Antibody mutations against a Hymenobacter sorting domain protein

The site posed a problem of mixed chemistry. Its strands displayed lysines and an arginine among threonines and tyrosines, with glutamates and loop leucines nearby. Covering such a surface strips water from charged and polar groups, a cost that the new contacts have to repay. The target was a secretion system C-terminal sorting domain-containing protein from Hymenobacter, possibly a single domain of it, and the binder was an antibody Fv. Every structure and binding outcome described here was computed, and none was measured.

Target sequence: MELQQRSIQTEAYPNPTGRDATINFSVPRSGHVKVDVYNALGSYVTTLYDGDAKGGENNAVVLKGAQLPTGTYYYKVTSDGKTKTNRISLVK

Starting design: VH: QVQLVESGGGVVQPGRSLRLSCAASGFTFSNYAMHWVRQAPGKGLEWVALIRYDGSKKYYADSVKGRFTISRDNSKNTVYLQVNTLRAEDTALYYCARELSTYGDTVISGLAYWGQGTLVTVSS VL: QSVLTQPPSVSAAPGQMVTISCSGSSSNFGIAEISWYQHLPGTAPKLLIYDDNNRPSGIPDRFSGSKSGTSVTLGITGLQTGDEADYYCGTDELSTQTGVFGGGTKLTVL

Numbering runs sequentially along each chain and follows no antibody scheme. Binder residues are marked heavy or light, and unmarked residues belong to the target. The starting design could not be placed on the target with confidence.

Step 1. Light D51->N, in CDR-L2, scored below the starting design. The mutation replaced a negative carboxylate with a neutral amide of nearly the same shape. Neither version had a dependable position on the target, so no particular contact could explain the drop. The starting design was kept.

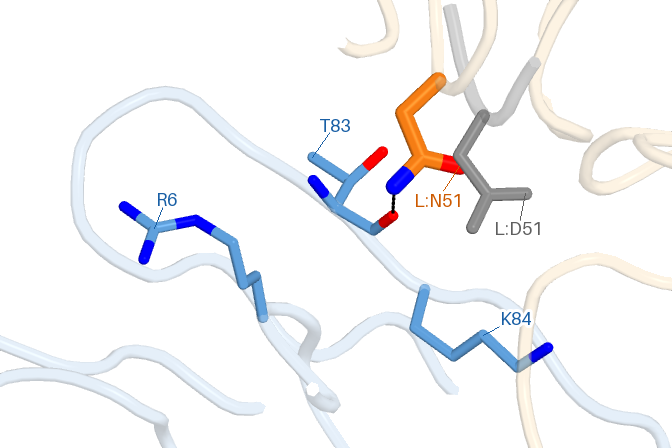
Light D51->N near target R6, T83 and K84, with the old side chain in gray, the new one in orange and target residues in blue. Here and below, any dashes link polar atoms that lie close in one sampled model; the text follows the consensus of the predictions, so the two can differ.

Step 2. Heavy D105->N in CDR-H3 and light S95->F in CDR-L3 were made together, and computed binding went up. The complex now had a defined arrangement, in which light F95 lay against the loop residue L41 and heavy N105 just grazed K84, T85 and N86. A phenyl ring is a natural partner for leucine, and an amide is easier to bury than a carboxylate, but the two effects were not separated. Both mutations were carried forward.

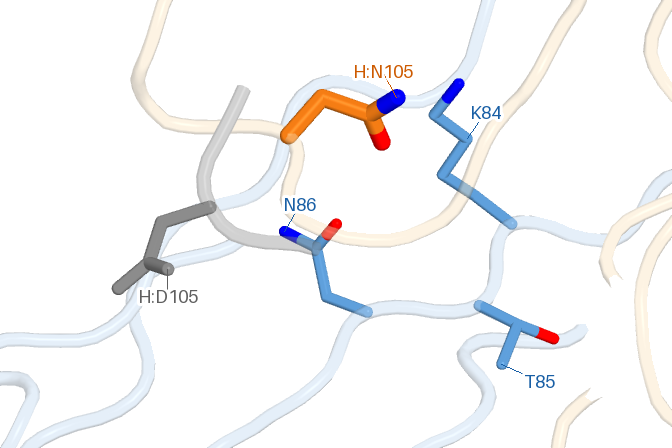
Heavy D105->N beside target K84, T85 and N86, with the old binder laid onto the new pose.

Step 3. With light D92->E in CDR-L3, the design was predicted to bind far more tightly, and the mutation was kept. Both acids formed a salt bridge with R87, but contacts shifted elsewhere. Light S27 and light N28 gained hydrogen bonds to the backbones of L41 and A40, respectively, and light I31 settled against Y38. Heavy R98 lost its salt bridge with E2, while N86 lost a backbone hydrogen bond from heavy T106 and packing from heavy V107. The extra methylene may have let the antibody hold R87 from a position that seated CDR-L1 better.

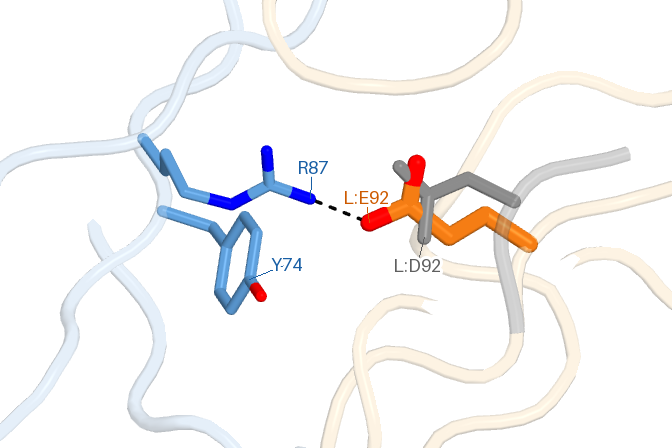
Light D92->E with target Y74 and R87.

Step 4. Heavy G104->H, in CDR-H3, gave a better predicted binder. The glycine had made no lasting contact with the target. Histidine rested against E11 and hydrogen-bonded to it, while its backbone formed a hydrogen bond with N86. An imidazole can donate a hydrogen bond to a carboxylate, so the gain plausibly came from giving E11 a suitable partner. This became the best design so far.

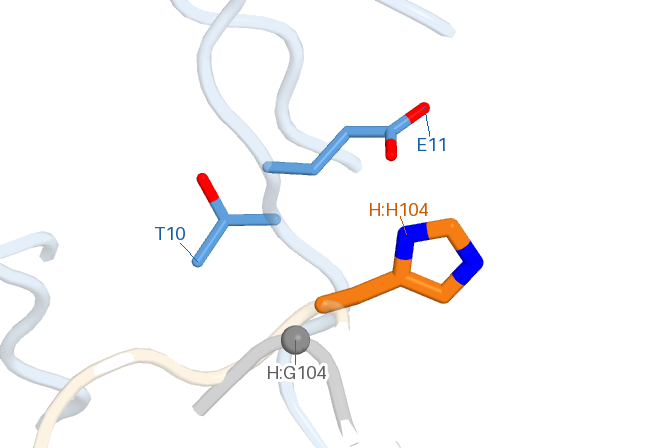
Heavy G104->H next to target T10 and E11.

Step 5. Light L94->Y, in CDR-L3, was predicted to diminish binding. Leucine had lain against Y74 and made a backbone hydrogen bond to it. Tyrosine kept the packing, reached A40 and hydrogen-bonded to its backbone, but gave up the bond to Y74. Elsewhere light E92 gained a hydrogen bond to Y74, and heavy R52 came close to the like-charged R87. The larger ring may have displaced the loop at a cost that the added contacts did not cover. Leucine stayed.

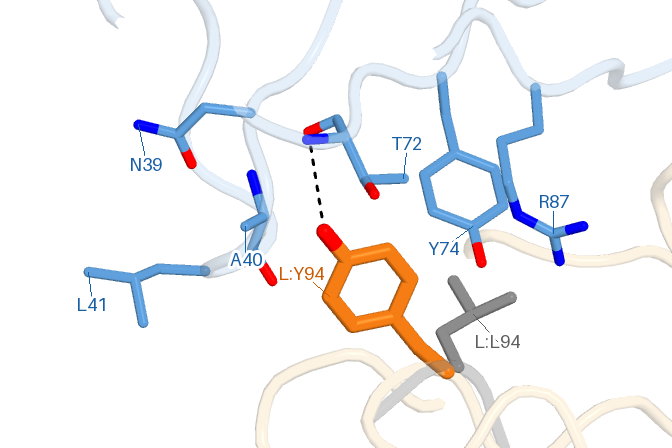
Light L94->Y among target A40, L41, T72, Y74 and R87.

Step 6. After light I31->N in CDR-L1, computed binding went down sharply. Isoleucine had fitted against Y38 and G42, with its backbone hydrogen-bonded to K76 and T85. With asparagine, the antibody could no longer be placed reliably. The two side chains are not far apart in size, which suggested that this patch needed a nonpolar partner and helped anchor the whole complex. The mutation was dropped.

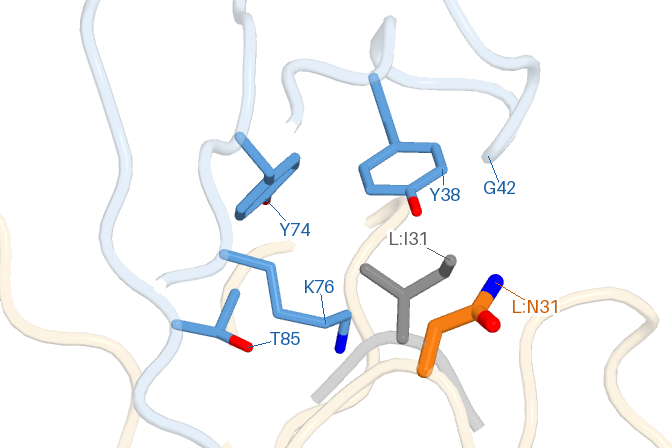
Light I31->N with target Y38, G42, Y74, K76 and T85.

Step 7. Heavy S101->Y, in CDR-H3, scored far below the best design so far and was discarded. Serine had only brushed Q4 and K84. Tyrosine pressed against K84 and hydrogen-bonded to it, and heavy L100 picked up contact with L3. These gains did not explain the result. One possibility was that the bulky ring crowded K84, which already had a salt-bridge partner in light D51.

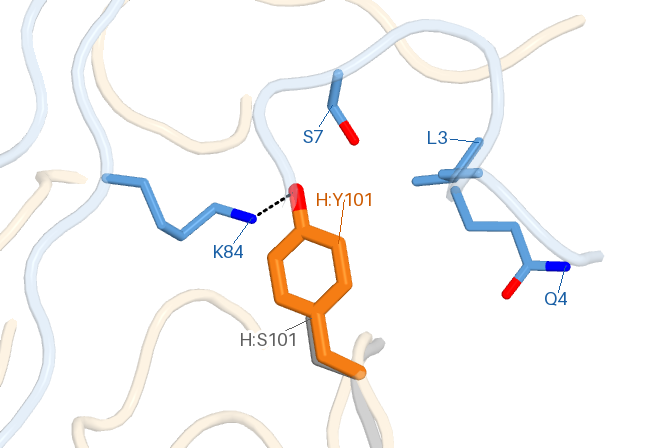
Heavy S101->Y near target L3, Q4, S7 and K84.

Step 8. Heavy T106->D, also in CDR-H3, left computed binding about the same. Both residues made backbone hydrogen bonds to N86 and R87. Threonine also lay against R87 and hydrogen-bonded to its backbone, whereas aspartate formed a salt bridge with it. Heavy S101 gained a hydrogen bond to K84, and heavy N105 moved against N86. The new interactions apparently only balanced the lost ones and the cost of desolvating a charge, and threonine was retained.

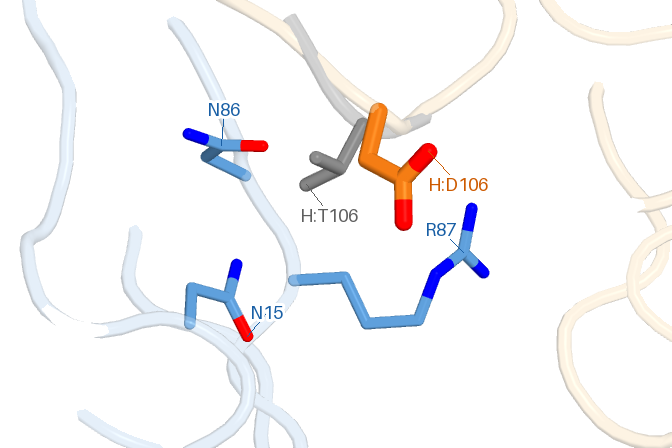
Heavy T106->D alongside target N15, N86 and R87.

Step 9. Heavy S109->R in CDR-H3, combined with light L94->E in CDR-L3, made a much poorer predicted binder. Heavy S109 had scarcely reached K84, whereas arginine lay against it and brought positive charges together. Light E94 preserved the backbone hydrogen bond to Y74 but lost leucine's packing against that residue. Charge repulsion and lost nonpolar contact were both plausible causes, and their shares could not be told apart. Neither mutation was kept.

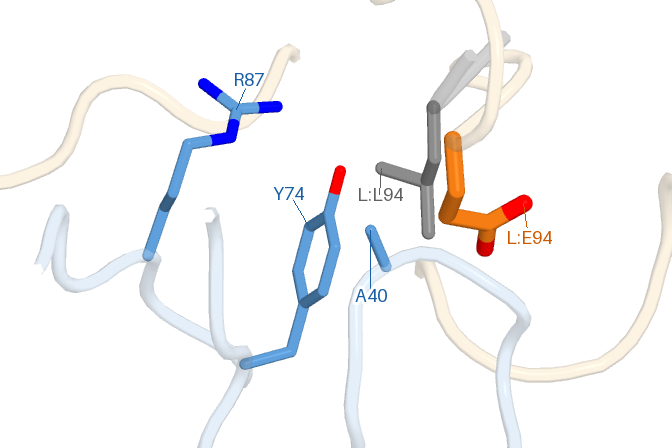
Light L94->E with target A40, Y74 and R87.

Step 10. A design carrying heavy T106->S in CDR-H3 and light E33->K in CDR-L1 was predicted to bind far more weakly. Light E33 had formed a salt bridge with K76, hydrogen-bonded to T83 and T85, and lain along the strand from T83 to T85. Lysine still followed the strand and bonded to T83, but lost the salt bridge and the bonds to T85. Heavy S106 retained only the backbone hydrogen bond to R87. A positive charge among the target's lysines was a likely liability, although the smaller serine could also have contributed. Both were set aside.

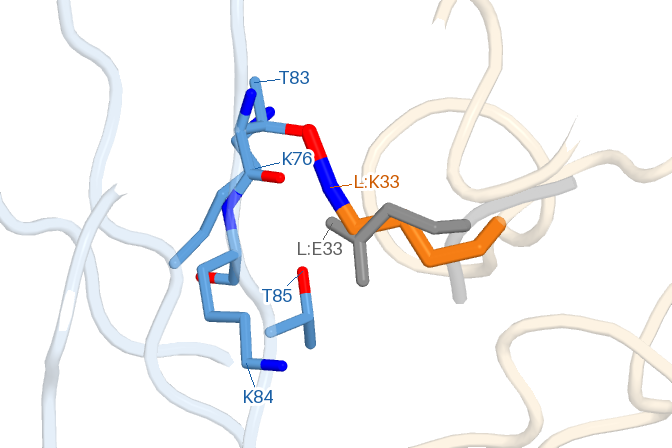
Light E33->K beside target K76, T83, K84 and T85.

Step 11. Light D51->Y, in CDR-L2, was predicted to diminish binding greatly. Aspartate had sat against K84 in a salt bridge, while tyrosine made only glancing contact with T83 and K84. New packing between heavy L100 and L3 did not compensate. Asparagine had also fared worse here in step 1, though in a design of uncertain placement, so both results pointed to a need for the negative charge. Aspartate remained.

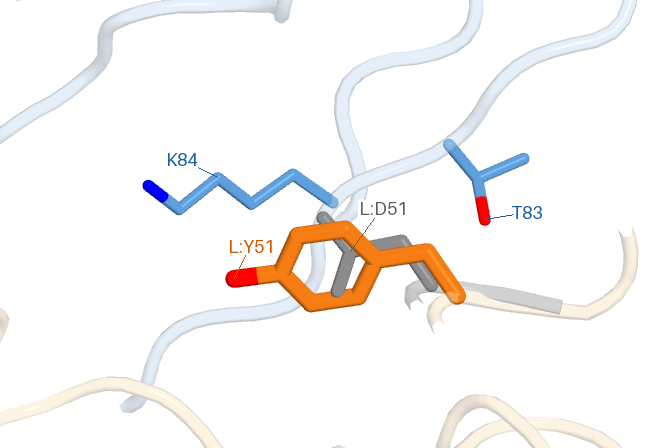
Light D51->Y next to target T83 and K84.

Step 12. Light S57->K, in CDR-L2, scored about level with the best design so far and was not adopted. Serine had skimmed L3, and lysine was just as loosely associated with M1. The position seemed to lie at the rim, by the target's N-terminus, where a long charged side chain could stay in water with little effect.

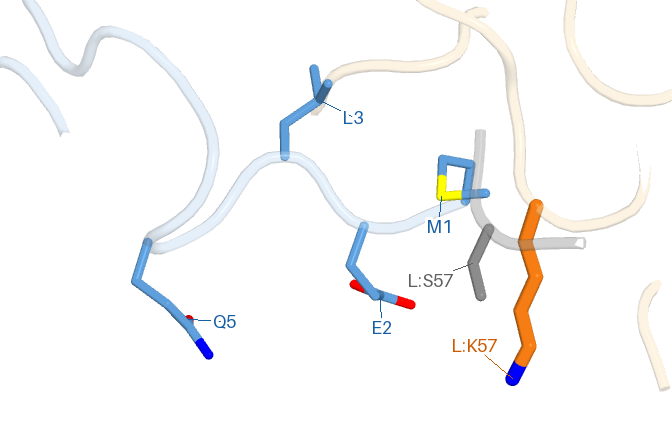
Light S57->K near target M1, E2, L3 and Q5.

Step 13. When light N54->L in CDR-L2 was paired with light Q97->E in CDR-L3, computed binding hardly moved. Leucine stayed against K82 but could not make asparagine's hydrogen bond to it. Glutamate stayed against R87 and turned glutamine's hydrogen bond into a salt bridge. A loss at one position may have offset a gain at the other, or both may have been nearly neutral. The pair was not carried forward.

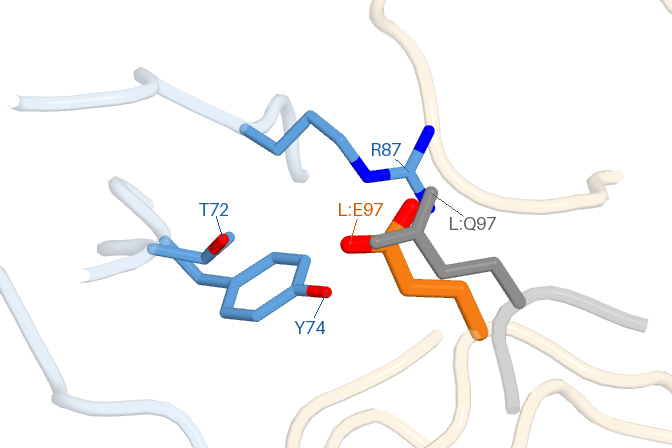
Light Q97->E with target T72, Y74 and R87.

Step 14. With light E33->L in CDR-L1 and the reversion light F95->S in CDR-L3, the design was predicted to bind about as tightly as before. Leucine kept contact with T83 and T85 but gave up the hydrogen bonds and the K76 salt bridge, and serine let go of L41. Neighbors adjusted: light G30 took over the backbone hydrogen bond to K76 from light I31, light I31 met Y74, and heavy T106 bonded to the backbone of T85. Neither the salt bridge nor the phenyl ring was indispensable in this combination, perhaps because leucine suited the threonine methyl groups. The best design so far was unchanged.

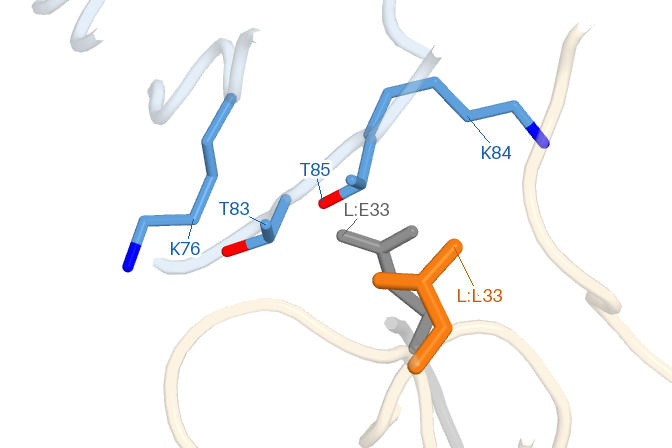
Light E33->L beside target K76, T83, K84 and T85.

Step 15. Light S27->M, in CDR-L1, yielded a poorer predicted binder. In this comparison both side chains made only marginal contact with L41, so the longer, nonpolar methionine found no real hold on the leucine. Light Y50 gained contact with L3. The contacts left the decline unexplained, and serine was kept.

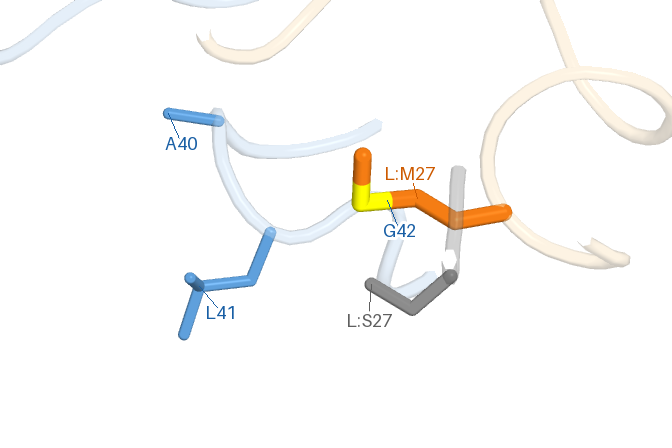
Light S27->M near target A40, L41 and G42.

Step 16. Light Q97->W, in CDR-L3, sent computed binding down steeply. Glutamine had lain against R87 and hydrogen-bonded to it. Tryptophan covered both T72 and R87 but lost the hydrogen bond. Unlike glutamine, or the glutamate of step 13, indole has no oxygen to offer an arginine, and its bulk may also have crowded the site. The mutation was rejected.

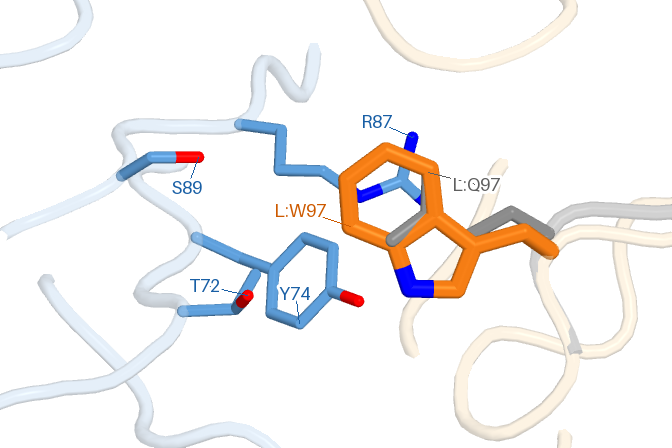
Light Q97->W among target T72, Y74, R87 and S89.

Step 17. Heavy E99->D, in CDR-H3, was predicted to boost binding and was kept. Neither acid made steady contact with the target. Further along the loop, heavy N105 gained a hydrogen bond to the backbone of T85 and packing against N86, although heavy R52 moved close to the like-charged R87. The shorter side chain probably acted indirectly, by adjusting how CDR-H3 met the strand. The N86 packing had also appeared in steps 5, 8 and 9 without a net gain, so it was an uncertain explanation on its own.

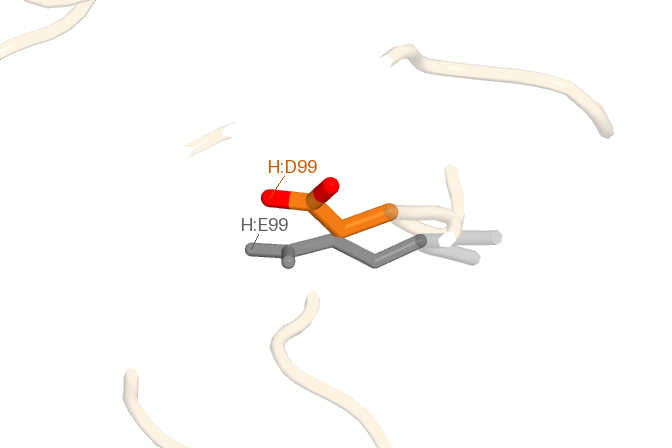
Heavy E99->D, with no target residue near enough to be drawn.

The design from step 17 was the best overall and scored far above the start. It carried heavy E99->D, heavy G104->H, heavy D105->N, light D92->E and light S95->F, and its interface was predicted with confidence.

Final design: VH: QVQLVESGGGVVQPGRSLRLSCAASGFTFSNYAMHWVRQAPGKGLEWVALIRYDGSKKYYADSVKGRFTISRDNSKNTVYLQVNTLRAEDTALYYCARDLSTYHNTVISGLAYWGQGTLVTVSS VL: QSVLTQPPSVSAAPGQMVTISCSGSSSNFGIAEISWYQHLPGTAPKLLIYDDNNRPSGIPDRFSGSKSGTSVTLGITGLQTGDEADYYCGTEELFTQTGVFGGGTKLTVL

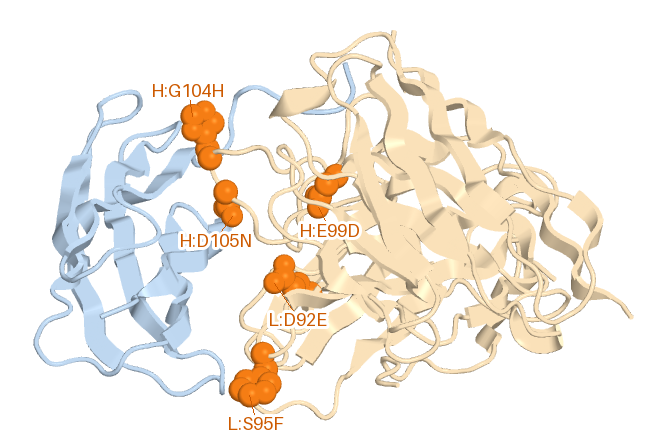
The whole final complex, with the target in pale blue, the binder in pale orange and side chains that differ from the start as orange spheres.

The predictions favored a binder that met the target's basic residues with oxygen-bearing side chains of suitable length. K84 called for aspartate at light 51. R87 was best served by glutamate at light 92, supported by glutamine at light 97 and threonine at heavy 106. Further acids around R87 brought no evident gain. Light E33 paired with K76, although leucine was tolerated there alongside a second mutation. In CDR-H3, the favored arrangement had histidine at heavy 104 facing E11, asparagine at heavy 105 along T85 and N86, and the shorter acid at heavy 99 behind the interface.

The target's tyrosines favored aliphatic partners, with isoleucine at light 31 against Y38 and G42, and leucine at light 94 against Y74. Light F95 covered A40 and L41, but its own contribution was never isolated. The predictions argued against a polar amide at light 31, methionine at light 27, and large aromatic rings at light 51, light 94, light 97 or heavy 101, even where these added contacts. They also disfavored new positive charges near K76 and K84, although that evidence came only from paired mutations.